# Antibody mutations against Son of sevenless homolog 1

The target is the N-terminal Ras-GEF domain of mouse Son of sevenless homolog 1.

Target sequence: GIPIIKAGTVLKLIERLTYHMYADPNFVRTFLTTYRSFCRPQELLSLLIERFEIPEPEPTEADRIAIENGDQPLSAELKRFRKEYIQPVQLRVLNVCRHWVEHHFYDFERDADLLQRMEEFIGTVRGKAMKKWVESITKIIQRKK

Starting antibody Fv, numbered sequentially along each chain: VH: QVQLQESGPGLVKPSETLSLTCTVSGFSVRYSAWHWVRQAPGKGLEWLGVIRFGEPPLYNTPFTSRLTISVDTSKNQFSLKLSSVTAADTAVYYCARRELFYFDHWGQGTLVTVSS VL: EIVLTQSPDFQSVTPKEKVTITCRASQSLFFELHWYQQKPDQSPKLLIKHADELESGIPSRFSGSGSGTDFTLTINSLEAEDAATYYCQQGFFAPPTFGQGTKLEIK

Backbone model:
């Protein structure tokens, strides 16, 4: 049967929902249809924002030594981390937000503060790769209001 | 400059295992995601699977029972093994690197023929 | 699995003319639809990423447009070297999938 959901289990579901390697559209749809049994809408938004704000790793002593030895430069490895983990996760968070506003807008109709928080979050998103996504989500929200 | 090159036998007998290696130069295989794609003669592109160092591979559903993809960081290579091959597995096999959600670098491709 | 359906399957075209190829996705991809060119006996070559971004080194006669489920690749003023098979691809949803291809021949 469906287990009792603990806090750590919710975090694992968010990781799967926004996994850097792939997204499962069926899982996104099912999660957004069923999540209210174990997670409040305000809590879901907080978790999605936290997932979006992935910290970049700090350079290690080994990273500095690799650069001194003529190995792959540190900035190239950090740029790859952003492209391989940060950007994909961020876009998958935006995809969840898009699906939420497009197909489950009733959560935002029932809680004006939630809508305001979503609009504020979307308004803070920056970056060339994110621009078209932000514009698309903004247009959906305006249409649904 | 990132370069990928497939290597392995061009002829494999039915029921045996097809084994290919992709050698990566100009970039570490420890980063990014590494894919295998094939193309039967005169047909379209068919995705086989992906591996990222440190994570389990993901295989296309029809190949789950026959396909193994692995990475060797010491040689900067990743590999494909496809067991129990038939004539239907005759194809050009490509290795490719994923950038975000598209494939920005491809190997030259290697034809593998399954024939008695 | 996301199905990508290209149109047409085949087109014979005259140099200098405009060519349009379409790709329809079974579910919305937003802007995450990519185009490749494959010449005979060659590997695929990335042309357009994110629906409308031209890859570095690709001639400006190529352009892409669309979002959601409907996407278009356009070749303005076709050149003989553009004879190839063109594929659309998505990798946002697992598994990555390709369209069936559109073959362009000159004349």
């Amino acid at each position: 049967g469906i287990p009792i959901i603990k806090a750590g289990t919710v975090l694992k579901l968010i990781e799967r929902l926004t996994y850097h390697m792939y997204a499962d559209p069926n899982f996104v749809r099912t999660f957004l249809t069923t999540y209210r049994s174990f997670c409040r809408p305000q809590e879901l938004l907080s978790l999605l924002i936290e997932r979006f704000e992935i910290p970049e790793p700090e350079p290690t002593e080994a990273d500095r030594i690799a650069i001194e030895n003529g190995d792959q430069p540190l900035s190239a490895e950090l740029k790859r981390f952003r492209k391989e983990y940060i950007q994909p996760v961020q876009l998958r968070v935006l995809n969840v937000c898009r699906h939420w506003v497009e197909h489950h807008f009733y959560d935002f109709e029932r809680d004006a503060d939630l809508l305001q928080r979503m609009e504020e979050f979307i308004g803070t998103v920056r970056g060339k790769a994110m621009k078209k996504w932000v514009e698309s989500i903004t247009k959906i929200i305006q249409r649904k209001k | 400059q990132v370069q990928l090159q497939e290597s392995g036998p061009g002829l494999v007998k039915p029921s045996e295992t097809l084994s290919l290696t992709c050698t990566v130069s100009g970039f570490s295989v420890r980063y990014s995601a590494w894919h295998w794609v094939r193309q039967a003669p005169g047909k379209g592109l068919e995705w086989l699977g992906v591996i990222r160092f440190g994570e389990p591979p993901l295989y296309n559903t029809p190949f789950t029972s026959r396909l193994t993809i692995s990475v060797d960081t010491s040689k900067n290579q990743f590999s494909l093994k496809l067991s129990s091959v038939t004539a239907a597995d005759t194809a050009v096999y490509y290795c490719a690197r994923r950038e975000l959600f598209y494939f920005d670098h491809w190997g030259q491709g290697t034809l593998v023929t399954v024939s008695s | 699995e996301i199905v990508l359906t290209q149109s047409p399957d085949f087109q014979s075209v005259t140099p200098k003319e405009k060519v349009t190829i379409t790709c329809r996705a079974s579910q919305s991809l937003f802007f995450e639809l990519h185009w490749y060119q494959q010449k005979p006996d060659q590997s695929p070559k990335l042309l357009i990423k994110h629906a409308d971004e031209l890859e570095s080194g690709i001639p400006s006669r190529f352009s892409g447009s669309g979002s959601g489920t409907d996407f278009t690749l356009t070749i303005n003023s076709l050149e003989a070297e553009d004879a190839a098979t063109y594929y659309c691809q998505q990798g946002f949803f697992a598994p990555p999938t390709f369209g069936q291809g559109t073959k362009l021949e000159i004349k």

All structures and binding effects here are predicted by computer, and none has been measured.

## Mutant 1

How would binding shift if the starting template took on heavy Tyr31Phe + Leu58Ile and light Phe31Asp + Ala94Phe?

Prediction: It would probably weaken, so the template stays. Without its hydroxyl, heavy residue 31 loses a hydrogen bond to target Glu77 and rests against target Arg80. Light Asp31 gains a salt bridge to target Lys132, but heavy Glu99 loses one to target Arg80. No single mutation can be blamed.

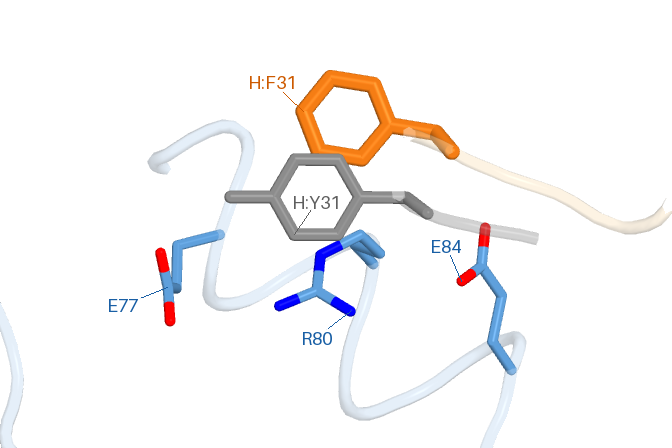
Heavy Tyr31Phe near target Glu77, Arg80 and Glu84, with the old side chain gray, the new one orange and target residues blue. These views use one predicted model apiece and draw its polar contacts as dashes; some don't hold up in repeat predictions, and the text doesn't count them.

## Mutant 2

Should light Phe92Glu go into the affinity-maturation round?

Prediction: No; it is expected to undermine binding. The phenylalanine lies against target Leu91, Arg92, Asn95 and Trp133. Glutamate forms a salt bridge with target Arg92 but gives up that packing, which suggests that the ring is worth more here than a charge pair.

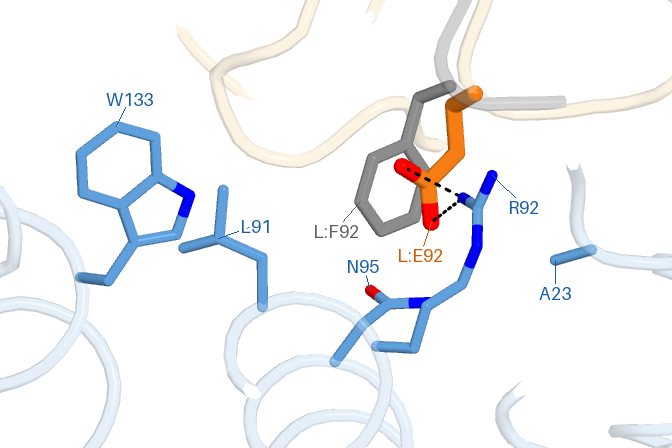
Light Phe92Glu among target Leu91, Arg92, Asn95 and Trp133.

## Mutant 3

Does heavy Ser32His + Glu55Ser with light Asp52Lys bring stronger binding than the template's?

Prediction: No, modelled binding weakens greatly. In the template, heavy Glu55 hydrogen-bonds to target Tyr19 and His20, and light Asp52 pairs with target Lys132. The new lysine could repel that partner, but the mutant cannot be placed reliably enough to tell.

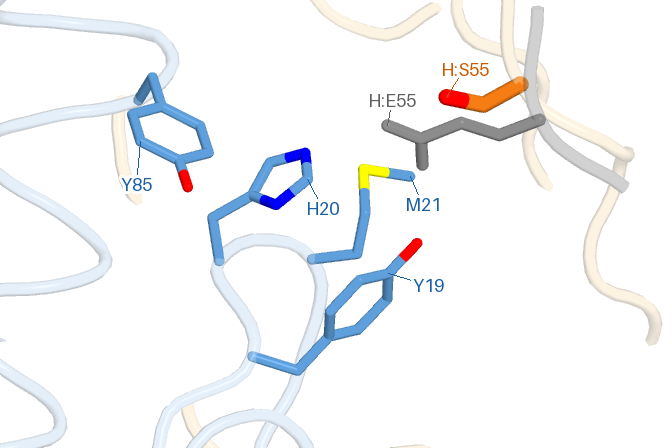
Heavy Glu55Ser with target Tyr19, His20 and Met21.

## Mutant 4

How would binding shift with heavy Glu55Lys?

Prediction: It would likely weaken sharply. The hydrogen bonds to target Tyr19 and His20 disappear, and lysine only grazes the tyrosine. This target loop seems to want a hydrogen-bond acceptor, a role that lysine's side chain cannot fill.

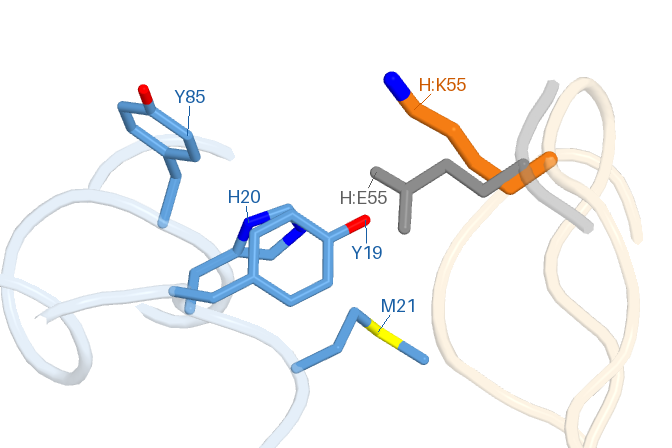
Heavy Glu55Lys beside target Tyr19, His20 and Met21.

## Mutant 5

Should heavy Arg52His be carried forward?

Prediction: Optional; computed binding seems unaffected, and the template keeps arginine. Histidine still lies against target Met21 and replaces the salt bridge to target Glu84 with a hydrogen bond, so a full positive charge appears unnecessary.

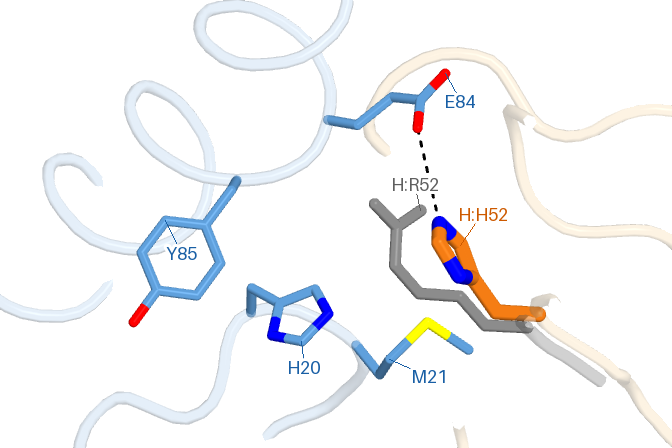
Heavy Arg52His with target Met21, Glu84 and Tyr85.

## Mutant 6

Does heavy Glu55Phe with light Phe30Glu + Phe31Gln + Phe92Glu improve on the template?

Prediction: No, expected binding is far weaker, and the new contacts are uncertain. The set removes heavy Glu55's carboxylate and the light-chain rings that cover target Lys132 and Trp133, plausibly damaging both the polar and the packed parts of the interface.

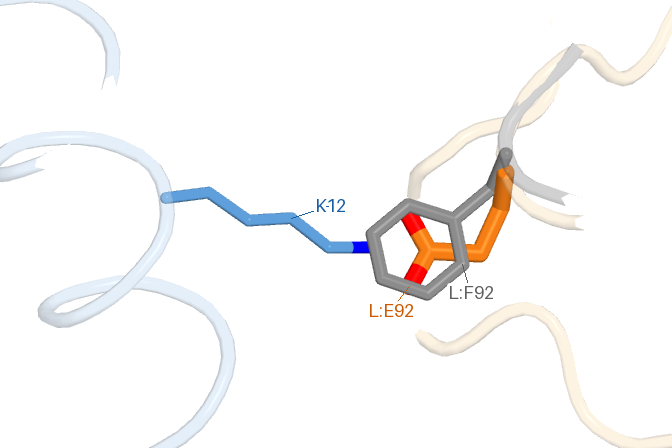
Light Phe92Glu with target Lys12, the old binder overlaid on the new pose.

## Mutant 7

How would binding respond to heavy Ser32Ala + Val50Lys + Glu99Trp?

Prediction: It would likely fall steeply. No dependable bound arrangement emerges, leaving only the template's contacts as clues. Lysine puts a charge where heavy Val50 meets the nonpolar target Met21, and tryptophan cannot keep heavy Glu99's salt bridges to target Arg80 and Lys83.

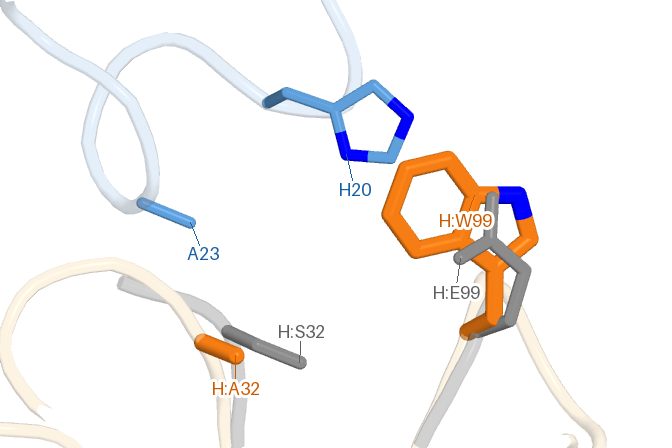
Heavy Ser32Ala + Glu99Trp with target His20 and Ala23, the old binder overlaid on the new pose.

## Mutant 8

Should heavy Arg98Tyr and light Gln27Met + Ala94Ile enter affinity maturation?

Prediction: Optional; modelled binding is about the same, and they are left out. Heavy residue 98 loses its hydrogen bond to the backbone of target Met21, while both light positions keep their contacts. Light residue 94 bonds to target Ala23 through its backbone, which isoleucine also supplies.

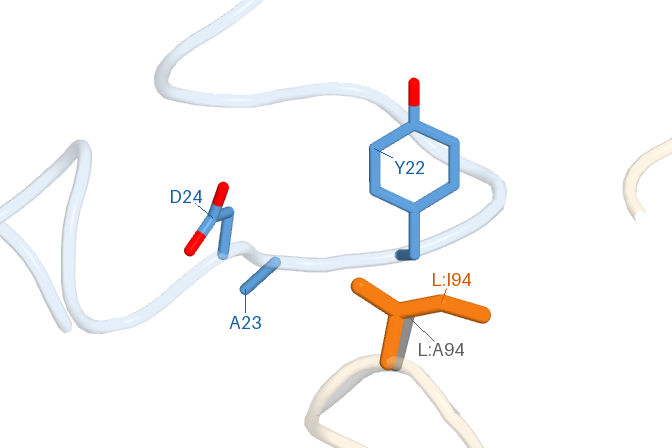
Light Ala94Ile beside target Tyr22, Ala23 and Asp24.

## Mutant 9

Does heavy Tyr31Gln + Arg98Leu with light Phe31Glu + His50Trp strengthen binding?

Prediction: No, computed binding is much weaker. The original heavy residues hydrogen-bond to target Glu77 and Met21, and both light residues contact target Lys132. The mutant's placement is too uncertain for contacts to explain the loss.

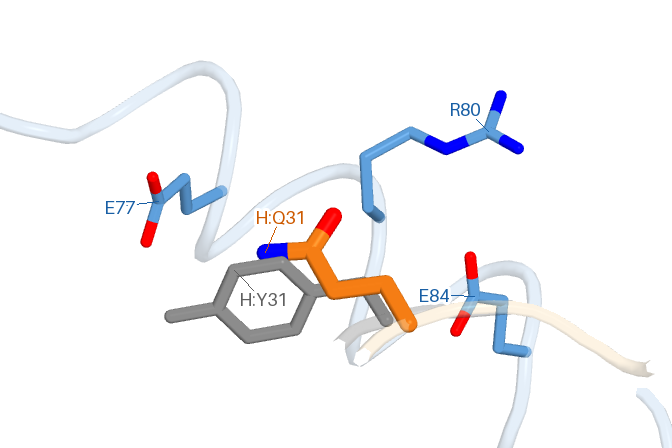
Heavy Tyr31Gln with target Glu77, Arg80 and Glu84.

## Mutant 10

How would binding shift with heavy Ala33Ile + Leu100Gly and light Phe30Val + Phe31Asp?

Prediction: It is expected to strengthen greatly, and this mutant becomes the template. Light Val30 keeps the old ring's contacts with target Arg98 and Trp133 and adds target Lys132 and Ser136. Light Asp31 stays against target Lys132 and gains a hydrogen bond to target Trp133. Smaller side chains may let this loop fit the target helix better.

Heavy Ile33 only brushes target Met21, and heavy Gly100 gives up leucine's packing on target Gln87, Pro88 and Leu91. The credit belongs to the whole set.

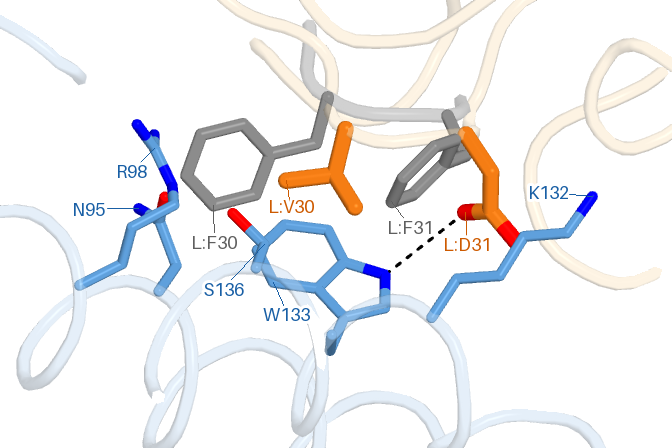
Light Phe30Val + Phe31Asp with target Arg98, Lys132, Trp133 and Ser136.

## Mutant 11

Should heavy Arg52His and light Val30Leu + Ala94Phe + Pro96Ala be added to this template?

Prediction: No; they seem to undermine modelled binding badly. Light Leu30 loses valine's packing on target Arg98 and Lys132, and light Asp31 loses its hydrogen bond to target Trp133. Heavy Arg52His alone is neutral on the earlier template, so suspicion falls on the light chain.

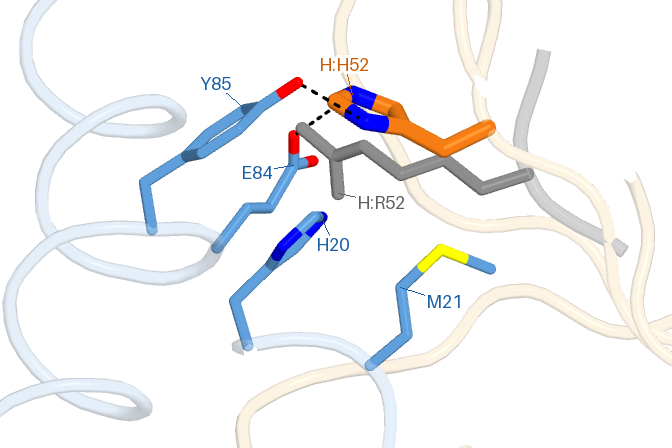
Heavy Arg52His near target His20, Met21, Glu84 and Tyr85.

## Mutant 12

Does heavy Leu58Ile with light Val30Ile + Phe92Tyr + Ala94Ile bring stronger binding?

Prediction: No, expected binding drops sharply. Light Tyr92 keeps the ring's packing and adds hydrogen bonds to the backbone of target Ala23 and Leu91, but light Ile30 lacks valine's contacts with target Arg98 and Ser136. Extra hydrogen bonds at one position do not guarantee an overall gain.

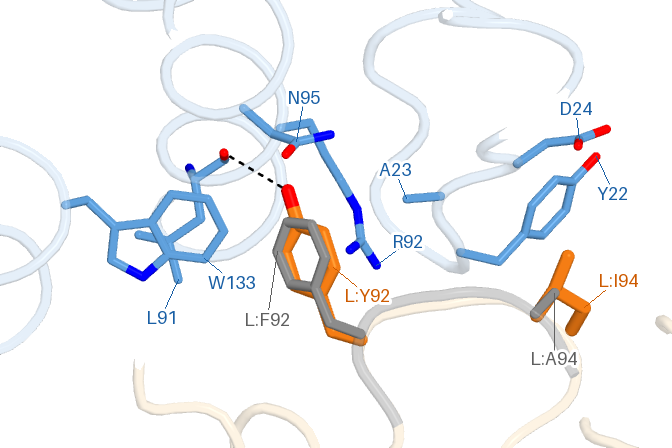
Light Phe92Tyr + Ala94Ile with target Tyr22, Ala23, Leu91, Arg92 and Trp133.

## Mutant 13

How would binding shift if the binder took on heavy Arg52Gln?

Prediction: Computed binding would strengthen, and the mutation joins the template. Glutamine gives up the salt bridge to target Glu84, stays against target Met21 and hydrogen-bonds to target His20. A neutral polar group may be cheaper to bury here than arginine; since histidine brings no gain, shape probably matters too.

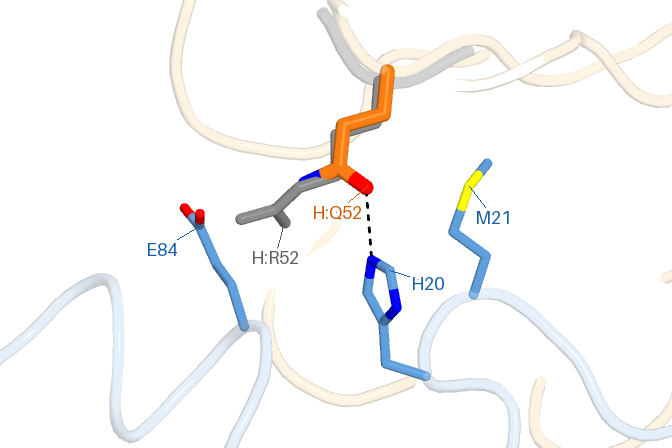
Heavy Arg52Gln with target His20, Met21 and Glu84.

## Mutant 14

Should heavy Leu58His go into affinity maturation?

Prediction: Optional; modelled binding seems unchanged, and the template stays. Histidine rests against target Tyr22 as leucine does, suggesting that this contact tolerates a more polar partner.

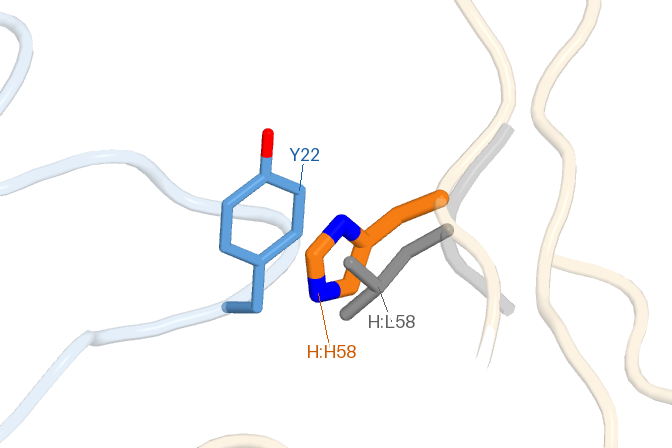
Heavy Leu58His beside target Tyr22.

## Mutant 15

Does heavy Ile33Ala with light Val30Leu + Ala94Phe outdo the template?

Prediction: No, computed binding weakens greatly. Heavy residue 33 makes only glancing contact either way, and light Phe94 keeps alanine's contacts. Light Leu30 again loses its hold on target Arg98 and Lys132. Both mutants with that leucine also carry light Phe94, so their effects cannot be separated.

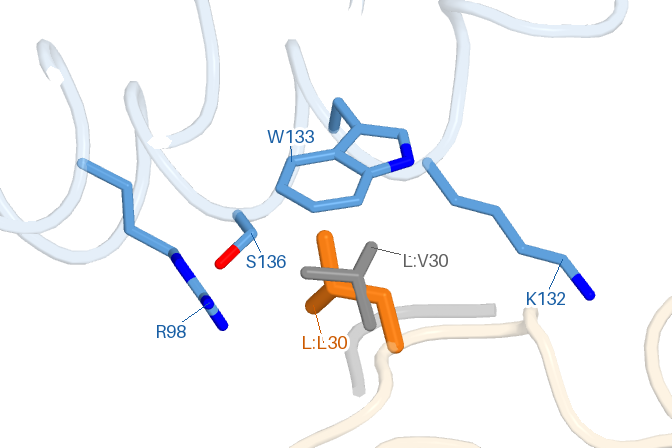
Light Val30Leu with target Arg98, Lys132, Trp133 and Ser136.

## Mutant 16

How would binding respond to heavy Tyr31Val?

Prediction: It would probably not shift, and tyrosine stays. In this template the ring leans on target Arg80, whereas valine touches target Glu77. An aromatic side chain appears dispensable here.

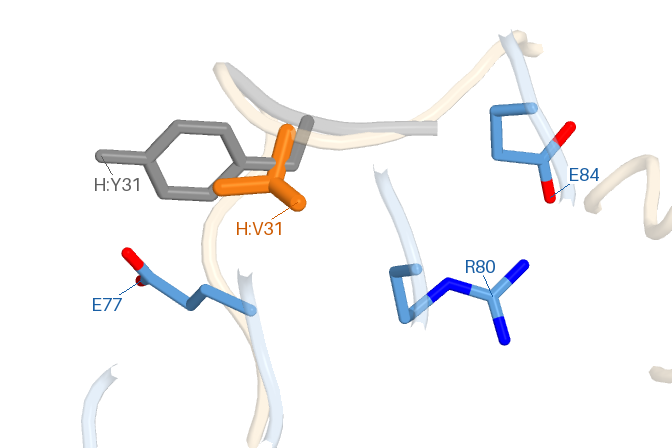
Heavy Tyr31Val near target Glu77, Arg80 and Glu84.

## Mutant 17

Should heavy Pro56Arg + Leu58His and light Ala94Gly be carried forward?

Prediction: Yes; they seem to boost modelled binding slightly and join the template. Heavy His58 reaches target Met21 as well as Tyr22, while heavy Arg56, like proline, hardly meets the target. Light Gly94 loses packing on target Tyr22 but keeps the backbone bond to target Ala23. These exchanges do not clearly explain the small gain.

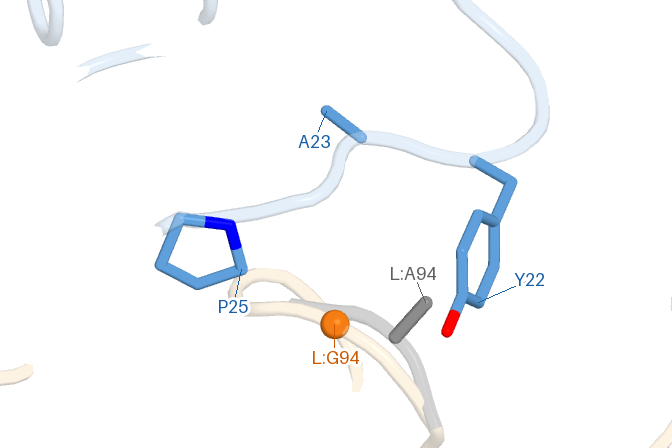
Light Ala94Gly beside target Tyr22, Ala23 and Pro25.

## What the target wants

Mutant 17 is the best design overall, predicted to bind far better than the start. It carries heavy Ala33Ile + Arg52Gln + Pro56Arg + Leu58His + Leu100Gly and light Phe30Val + Phe31Asp + Ala94Gly.

Its sequence: VH: QVQLQESGPGLVKPSETLSLTCTVSGFSVRYSIWHWVRQAPGKGLEWLGVIQFGERPHYNTPFTSRLTISVDTSKNQFSLKLSSVTAADTAVYYCARREGFYFDHWGQGTLVTVSS VL: EIVLTQSPDFQSVTPKEKVTITCRASQSLVDELHWYQQKPDQSPKLLIKHADELESGIPSRFSGSGSGTDFTLTINSLEAEDAATYYCQQGFFGPPTFGQGTKLEIK

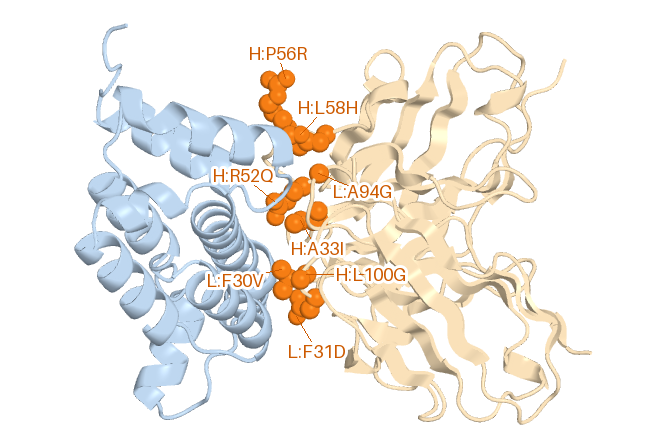
The final complex, with the target pale blue, the binder pale orange and side chains that differ from the start as orange spheres.

Along the target loop from Tyr19 to Ala23, the predictions favor hydrogen-bonding partners: glutamate at heavy 55 and neutral glutamine at heavy 52, each supported by a single mutation. Heavy 58 accepts leucine or histidine, and light 94 can hold the loop through its backbone alone.

On the target helices, they favor phenylalanine at light 92, against target Leu91, Arg92, Asn95 and Trp133. Compact light Val30 and Asp31 appear to suit the surface around target Lys132 and Trp133, though their support comes from combined mutations. The best design also keeps heavy Phe101 on target Pro88 and Arg92, and pairs acidic heavy Glu99 and light Asp52 with target Lys83 and Lys132, respectively.

The clearest things to avoid are lysine at heavy 55 and glutamate at light 92. With less certainty about the cause, the predictions also disfavor combinations that replace heavy Glu99 or light Asp52, put lysine at heavy 50, or enlarge light Val30 together with light residue 94.